Client: How does a nanobody grip a mostly helical surface that mixes greasy and aromatic side chains with charged ones? That is the problem at this site on a DNA alkylation repair protein.

The target sequence is: MKNTCFINNWDLVDCSAQHIVGAYLLTRNRDPIYRLARSKKIWERRISIMSTFYFIKRNEFDDTLNLSETLKQDPEDLIHKAVGWMLREIGNRNIATEETFLKIHYQDMPRTMLRYAIGKFPEDKRQAYLKGKI

The starting nanobody is: QVQLQESGGGLVQAGGSLRLSCKASGIPYSINMGTWYRQAPGKERELVALILTEELRFTVDSVKGRFTISRDNVQNTVYLEMNNLKPEDTAVYYCNARFVEVRRAYWGQGTQVTVSS

The two are predicted to dock like this:
Amino acid sequence: MKNTCFINNWDLVDCSAQHIVGAYLLTRNRDPIYRLARSKKIWERRISIMSTFYFIKRNEFDDTLNLSETLKQDPEDLIHKAVGWMLREIGNRNIATEETFLKIHYQDMPRTMLRYAIGKFPEDKRQAYLKGKI
Amino acid sequence: QVQLQESGGGLVQAGGSLRLSCKASGIPYSINMGTWYRQAPGKERELVALILTEELRFTVDSVKGRFTISRDNVQNTVYLEMNNLKPEDTAVYYCNARFVEVRRAYWGQGTQVTVSS
């Protein structure tokens, strides 16, 4: 197996999360990633949410949504971006699932997180979310 | 120069035990994620065990209950304790260590484990 996860940057963290942690947990107890989401270490919190990308690609969205609820109050911009990104990936596969979450939470999400989550929406819809008119 | 030094492999009879060590040197940071892989002749390299935190450490089903991964951050070393070894555990075992601060992962050279009947 090629291990492309060894190429630099935060890409190493994200690849390890998805292709090692997520892949391992696909058919196993996932409690460890919920504990990681409460870690004092930012990179562990990012591992928690990014590992769910492996599940999203297999149309399993519940862990991403549960972790996003926990992490929407996280103070760190890197966590806001990761959560927003994973929500967008859900929407790319099932827009109704993403929008059910967003309609409940968009007004109290960090603005960067929201911008990332709605990045693929048509412009008029993006503006409606950003302006609080949903 | 970053190096991962693996040790502890060898020949052991079925039912025996070995402890593999993987020590990182040449880097001022602790290992963030440690993994052990193995590759038997004619097979693809496969994950055996992973440690990220004390609470996120696990082994694959084929070695569950027999192998334990652990880490010593002071010694910058990842361990694989292997108990009740079976002939099918025969393989070259490779350590991989990931360091967030430099955004790099490193491989050990591999250590042979041979379990005789």
């Amino acid at each position: 197996m090629k291990n492309t996860c060894f190429i630099n940057n935060w890409d190493l963290v994200d690849c390890s999360a998805q292709h090692i942690v997520g892949a391992y947990l696909l058919t196993r107890n996932r409690d460890p990633i919920y504990r990681l989401a409460r870690s004092k270490k930012i990179w562990e919190r990012r591992i928690s949410i990014m590992s769910t990308f492996y599940f999203i690609k297999r149309n399993e969205f519940d862990d991403t949504l549960n972790l996003s609820e926990t992490l929407k109050q996280d103070p760190e911009d890197l966590i806001h971006k990761a959560v927003g990104w994973m929500l967008r990936e859900i929407g790319n596969r099932n827009i109704a699932t993403e929008e059910t979450f967003l309609k409940i939470h968009y007004q109290d999400m960090p603005r960067t997180m929201l911008r990332y989550a709605i990045g693929k929406f048509p412009e008029d819809k993006r503006q409606a979310y950003l302006k609080g008119k949903i | 120069q970053v190096q991962l030094q693996e040790s502890g492999g060898g020949l052991v009879q079925a039912g025996g035990s070995l402890r593999l060590s993987c020590k990182a040197s040449g880097i001022p940071y602790s290992i963030n994620m440690g993994t052990w892989y193995r590759q038997a002749p004619g097979k693809e390299r496969e994950l055996v065990a992973l440690i990220l935190t004390e609470e996120l450490r696990f082994t694959v089903d084929s070695v569950k209950g027999r192998f334990t991964i652990s880490r010593d951050n002071v010694q910058n070393t990842v361990y694989l304790e292997m108990n009740n070894l079976k002939p099918e555990d025969t393989a070259v075992y490779y350590c991989n260590a990931r360091f967030v601060e430099v955004r790099r992962a490193y491989w050990g050279q591999g250590t042979q484990v041979t379990v005789s009947s």

Consultant: It has to cover the greasy groups without burying a polar group that lacks a partner. The structures and outcomes here are all predictions, with no measured affinities behind them. Numbering is sequential along each chain, not by an antibody scheme.

At the start, the binder's CDR2 lies across the target's Ile20, Val21, Tyr24, Pro32, Leu36, Trp43 and Ile47. CDR1 and CDR3 also reach Trp43, and framework Asp61 forms a salt bridge with the target's Arg28.

Client: Each trial edits the running best, for now the starting design. What does N32D/L52P/A105F do to the binder?

Consultant: It brings a large predicted loss, with no reliable binding arrangement. The binder's Asn32 and Leu52 both lay against the target's Trp43, while Ala105 grazed Leu12. A new charge, a rigid proline or a bulky ring could each be responsible.

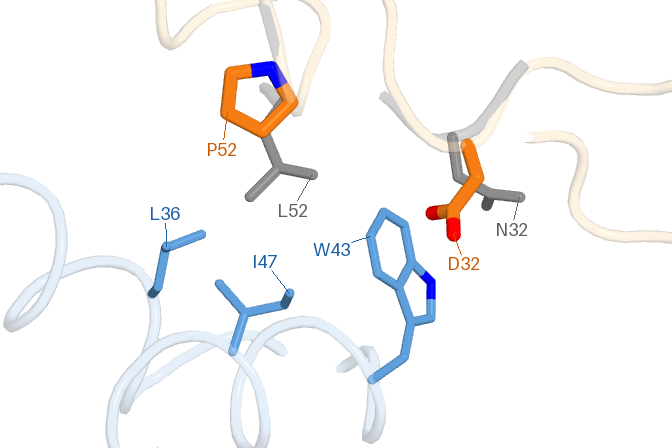
L52P and N32D near the target's Leu36, Trp43 and Ile47, overlaid on the earlier pose, with old side chains gray, new ones orange and target residues blue. Throughout, dashed lines are the polar contacts of just the one model drawn; the text follows the consensus of the predictions, so the two can differ.

Client: And L50Q, in CDR2?

Consultant: That is predicted to be strongly deleterious. The binder's Leu50 rested on the target's Ile20, and the glutamine variant cannot be placed with confidence. Its amide may fit poorly at that reach.

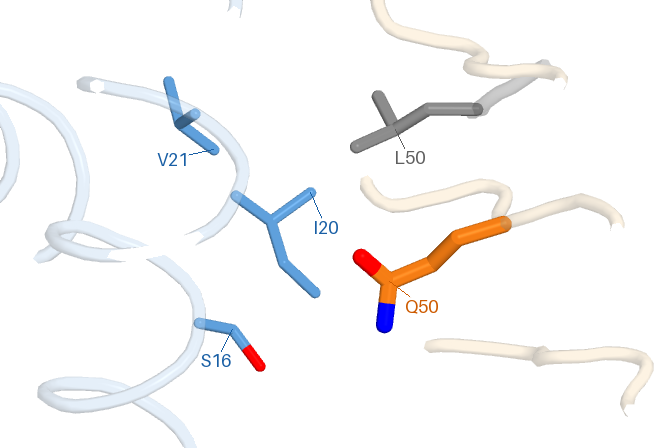
L50Q beside the target's Ser16, Ile20 and Val21.

Client: What about A105W, in CDR3?

Consultant: It comes out far behind in the prediction, without a dependable pose. Alanine only brushed the target's Leu12, but a light contact need not mean spare room. Crowding would fit both this and the earlier phenylalanine variant.

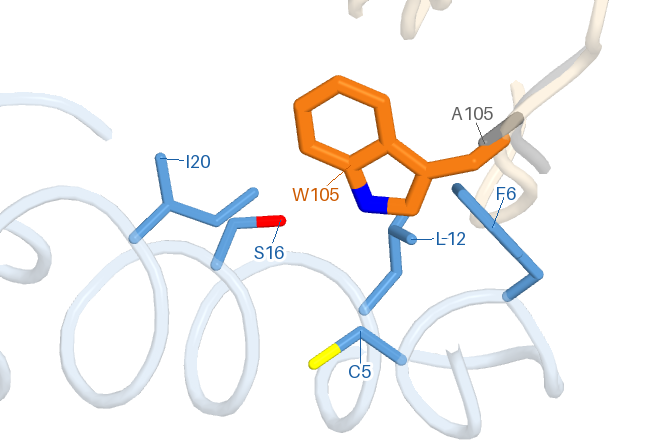
A105W overlaid on the earlier pose, near the target's Phe6, Leu12 and Ser16.

Client: How does L52I/E55Y/L56F fare?

Consultant: A predicted gain makes it the running best. The binder's Ile52 keeps the target's Leu36, Trp43 and Ile47 and adds Glu44. Tyr55 lies against Arg35, which glutamate hardly reached, and Phe56 extends leucine's contact with Val21 and Pro32 to Ile33 and Leu36. Fuller coverage of greasy surface plausibly helps, though no single edit can take the credit.

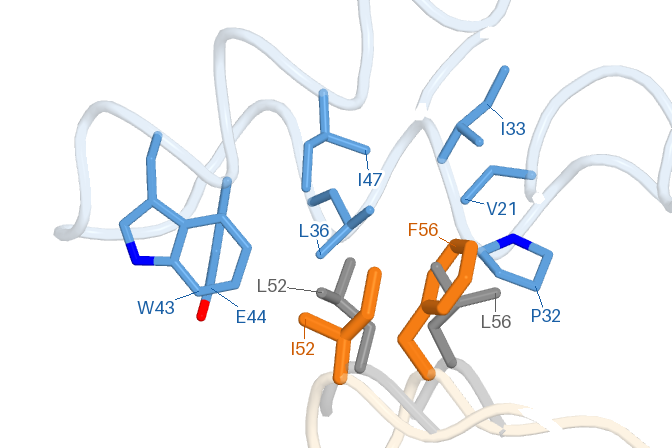
L52I and L56F among the target's Val21, Pro32, Leu36, Trp43 and Ile47.

Client: With those carried forward, what about F56V/F58E/R104H?

Consultant: It is expected to hurt badly, and no credible complex emerges. The binder's position 56 shrinks within its greasy patch, and a charge replaces the Phe58 ring that met the target's Tyr24. Arg104 only skimmed Asn9 and Leu12, so I suspect the lost rings more.

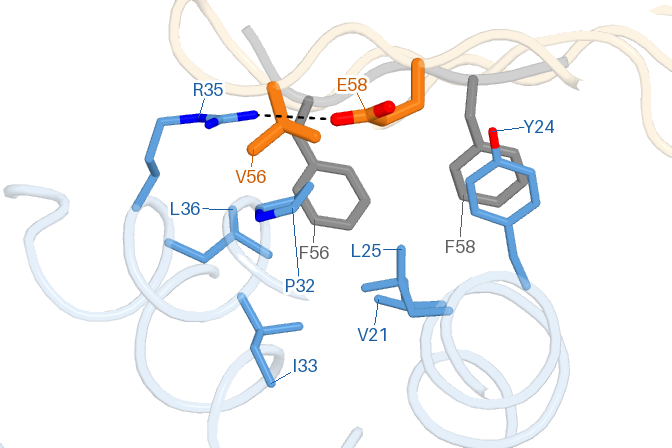
F56V and F58E near the target's Val21, Tyr24, Pro32 and Leu36.

Client: And F58Q alone?

Consultant: That is a predicted loss. The binder's Gln58 still touches the target's Tyr24 and even hydrogen-bonds to it, but Phe56 loses Ile33. The new bond apparently does not make up for the ring.

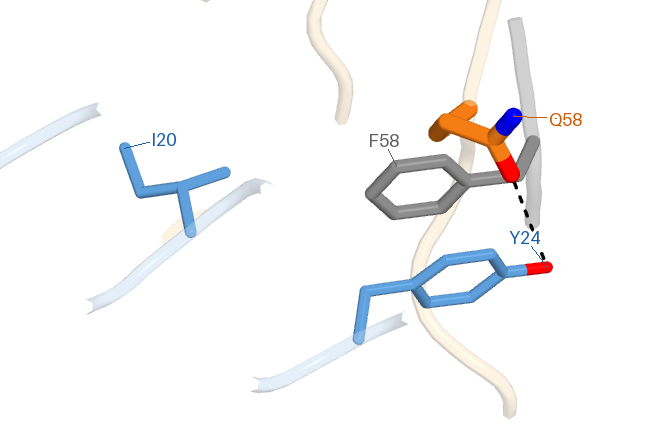
F58Q beside the target's Ile20 and Tyr24.

Client: What happens with Y55M/F58K/R103G?

Consultant: It falls far behind in the prediction, and its placement is uncertain. The binder gives up the rings facing the target's Arg35 and Tyr24. It also loses Arg103, which touched Asn9 and hydrogen-bonded to the Trp10 backbone. This trial cannot separate those effects.

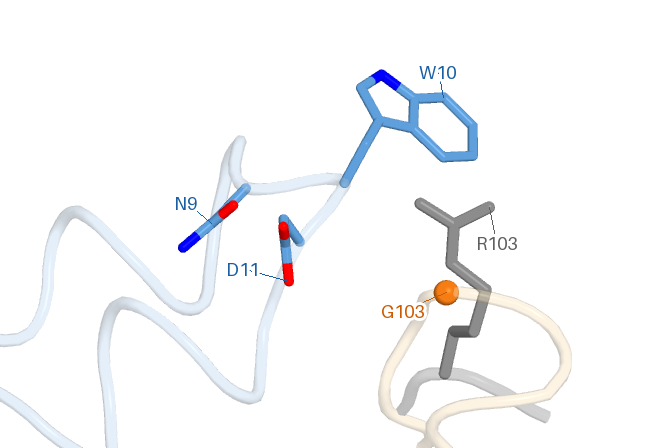
R103G near the target's Asn9, Trp10 and Asp11.

Client: What does N32F do in CDR1?

Consultant: It is predicted to be deleterious. The binder's Phe32 keeps asparagine's contact with the target's Trp43 and adds Val13 and Ile47, but Ile52 loses Trp43. The ring may be displacing its neighbor, so added contacts can carry a cost.

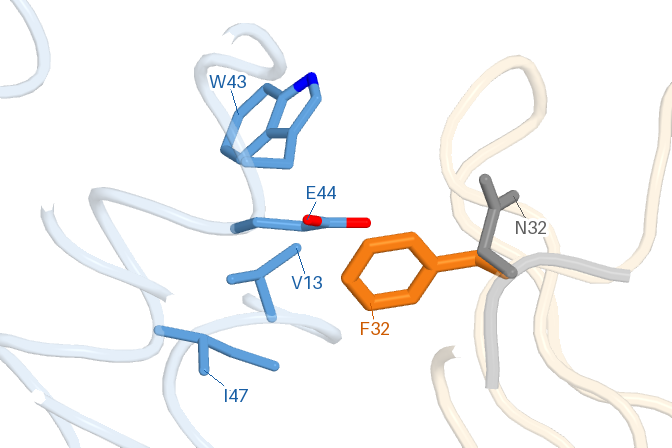
N32F among the target's Val13, Trp43 and Ile47.

Client: How about F56E/R98W/R104H?

Consultant: It comes out behind in the prediction, in a shifted pose. The binder's Glu56 forms a salt bridge with the target's Arg35 and keeps Leu36, but abandons Val21, Pro32 and Ile33. Position 98 trades Phe6, Leu12 and Ser16 for Asn9 and Trp43, while His104 just grazes Asn9.

Elsewhere the binder gains contacts with Val13 and Ile20, but its Asp61 loses the salt bridge to Arg28. The new ion pair seems insufficient compensation.

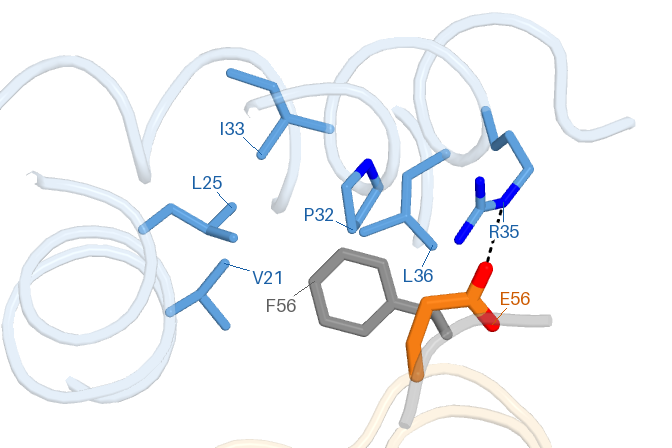
F56E near the target's Val21, Pro32, Arg35 and Leu36.

Client: And F58K by itself?

Consultant: The predicted loss is large, with no trustworthy pose. A flexible, charged chain is probably a poor substitute for a flat ring against the target's Tyr24, and this edit could suffice to explain the earlier result with lysine here.

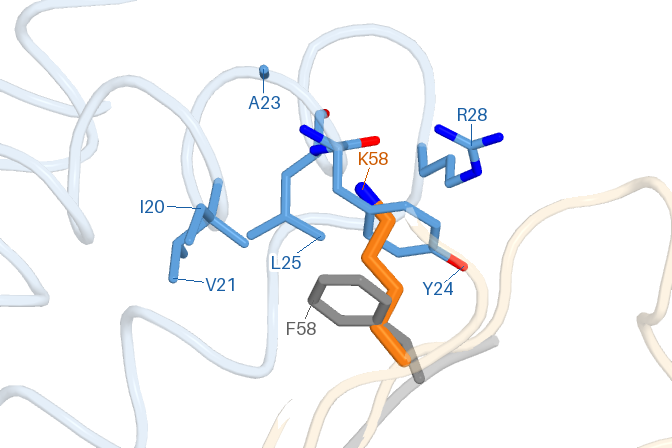
F58K overlaid on the earlier pose, near the target's Ile20, Tyr24 and Arg28.

Client: What about R98M?

Consultant: It is predicted to be beneficial and becomes the running best. The binder's Arg98 touched the target's Phe6 and Leu12 and hydrogen-bonded to Ser16. Met98 keeps only Leu12 of those but reaches Trp43, and Phe56 picks up Leu25. A slim, uncharged chain likely suits this greasy spot, whereas the bulkier tryptophan came with a shifted pose.

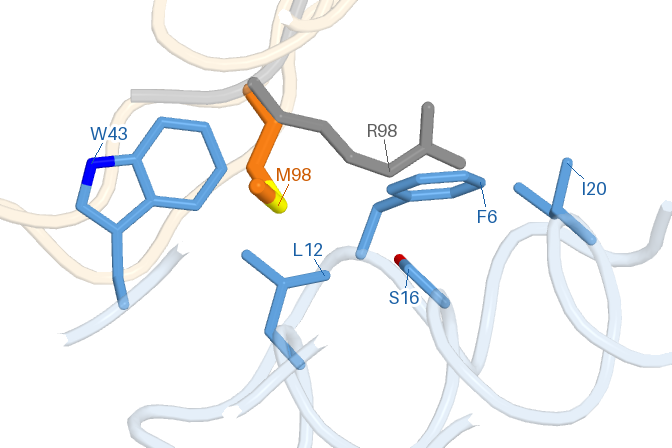
R98M among the target's Phe6, Leu12, Ser16 and Trp43.

Client: Keeping Met98, how does L50F/I52V/Y55F do?

Consultant: It is expected to hurt. The binder's Phe50 spreads from the target's Ile20 to Val21 and Tyr24, and Met33 gains Ile20. However, Val52 keeps only Trp43, losing Glu44 and Ile47, and Phe55 keeps Arg35 but loses Leu36. Those losses may outweigh the gains.

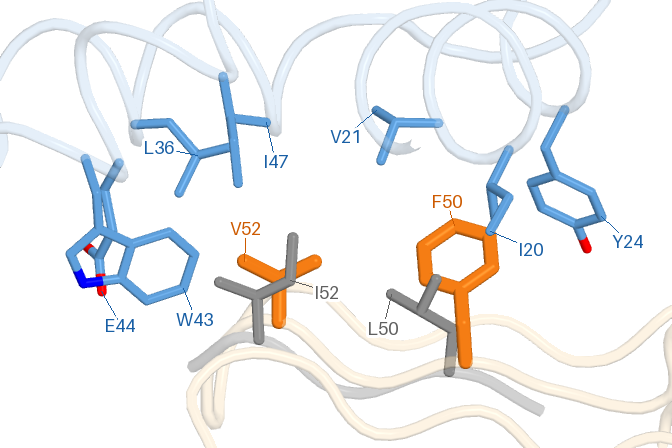
I52V and L50F near the target's Ile20, Tyr24, Trp43 and Ile47.

Client: And I52F/N96R/R103Q?

Consultant: That is predicted to be strongly deleterious. The binder's Phe52 holds the target's Trp43 and Ile47 while exchanging Glu44 for Val21. Arg96 reaches Phe6 and Leu12, where asparagine only brushed Phe6, and position 103 moves from Asn9 to Trp10. A charge beside greasy residues may be costly, but the contacts do not explain so large a drop.

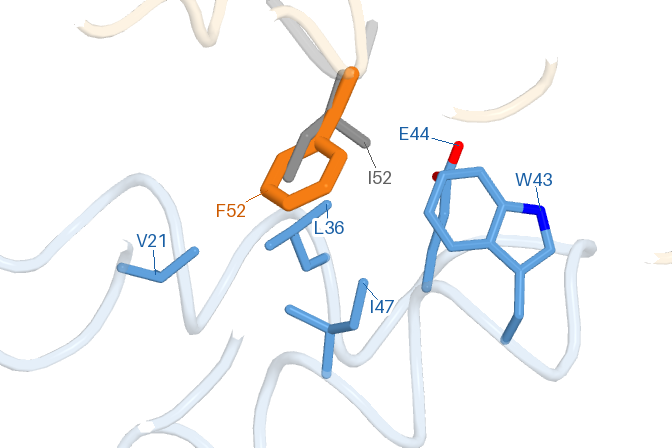
I52F among the target's Val21, Trp43, Glu44 and Ile47.

Client: What does T53I do in CDR2?

Consultant: It produces a large predicted loss. Either side chain hardly meets the target's Glu44, yet the binder's Ile52 loses Glu44, Phe56 loses Leu25 and Met98 loses Leu12. Threonine may help shape the loop that positions other residues.

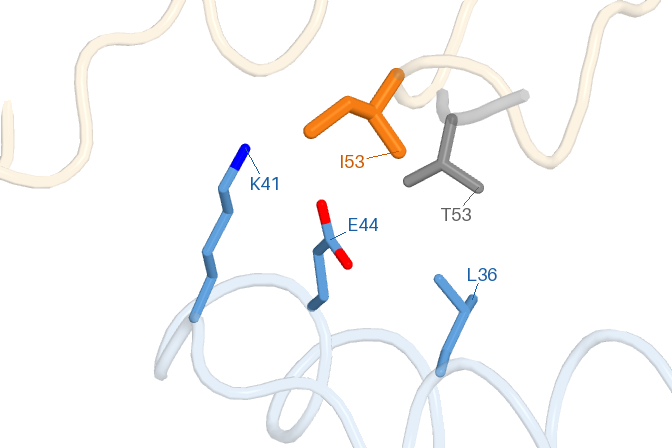
T53I near the target's Leu36, Lys41 and Glu44.

Client: How does L50Y/Y55P/F58Y fare?

Consultant: It comes out far behind in the prediction, lacking a convincing pose. The binder's new tyrosines bring hydroxyls and bulk toward the target's Ile20 and Tyr24. Proline removes the ring facing Arg35 and Leu36 and may distort CDR2. Any of these could contribute.

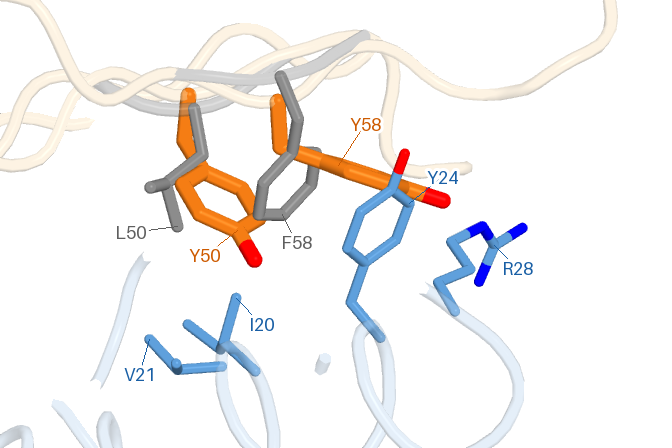
L50Y and F58Y overlaid on the earlier pose, near the target's Ile20, Val21 and Tyr24.

Client: What about N32G/Y55L/F56S?

Consultant: It is expected to hurt severely, and the binding arrangement is unresolved. Glycine removes the binder's side chain at the target's Trp43, and leucine replaces the ring at Arg35. Serine is probably too small and polar for the patch formed by Val21, Leu25, Pro32, Ile33 and Leu36.

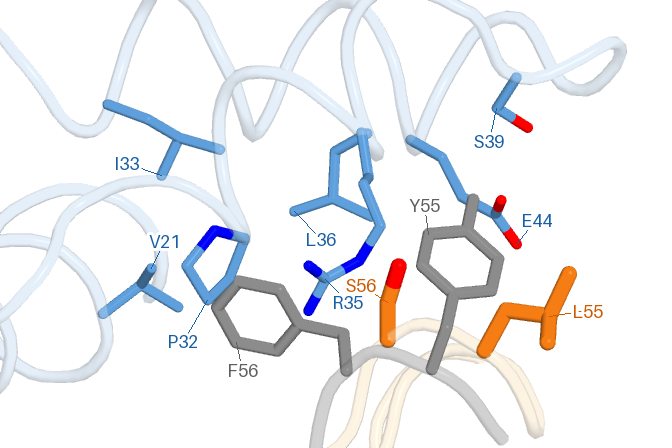
F56S and Y55L near the target's Val21, Pro32, Arg35 and Leu36.

Client: And L50N?

Consultant: It comes out ahead in the prediction and becomes the running best. The binder's Asn50 touches the target's Ile20, as leucine did, while Ile52 loses Glu44. These contacts do not explain the gain. Asparagine is shorter than glutamine, so length may matter more than polarity, although glutamine was tried in an earlier design.

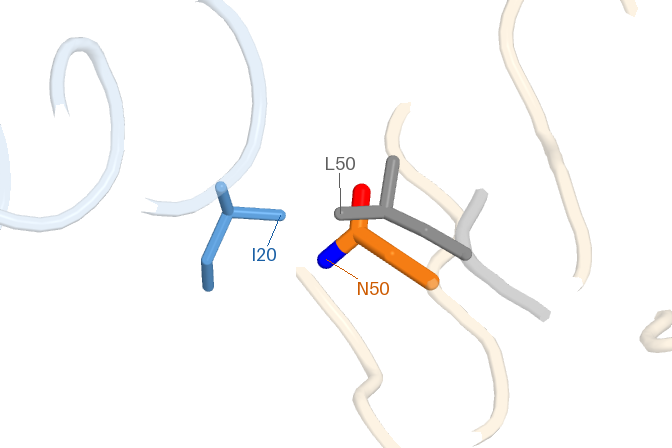
L50N beside the target's Ile20.

Client: Which design is best overall?

Consultant: The one carrying L50N/L52I/E55Y/L56F/R98M. It comes out far ahead of the start in the prediction, with moderate confidence in its modelled interface.

Its sequence is: QVQLQESGGGLVQAGGSLRLSCKASGIPYSINMGTWYRQAPGKERELVANIITEYFRFTVDSVKGRFTISRDNVQNTVYLEMNNLKPEDTAVYYCNAMFVEVRRAYWGQGTQVTVSS

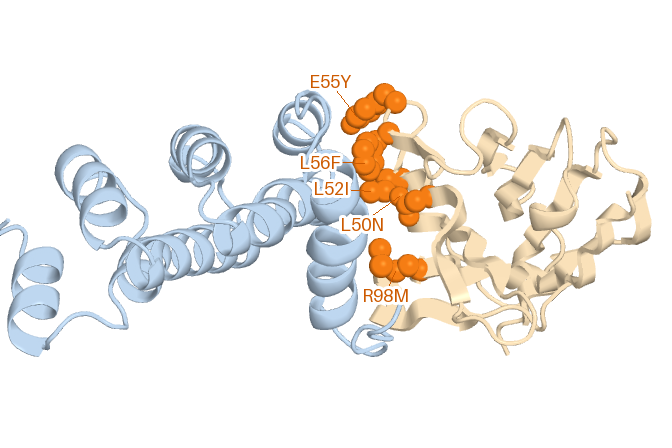
The final complex, with the target pale blue, the binder pale orange and side chains that differ from the start as orange spheres.

Client: So what does this target want from a binder?

Consultant: The predictions favor aromatic rings in CDR2: Phe58 against the target's Tyr24 and Ile20, Phe56 over Val21, Leu25 and Pro32, and Tyr55 along Arg35, with Ile52 covering Trp43 and Ile47. The evidence for Phe58 is direct, while the other three are supported only as a group.

They also favor a flexible, uncharged Met98 between the target's Leu12 and Trp43, and a compact Asn50 at Ile20. The best design retains the binder's Asp61 paired with the target's Arg28, and its Arg103 against Asn9.

On the binder, the predictions argue against glutamine at 50, polar or charged replacements at 58, large rings at 32 or 105, and isoleucine in place of Thr53. Designs with prolines in CDR2 or small or charged residues at 56 also trail, though always alongside other edits. Overall, the predictions favor side chains sized to the greasy surface they cover, even at the cost of a hydrogen bond.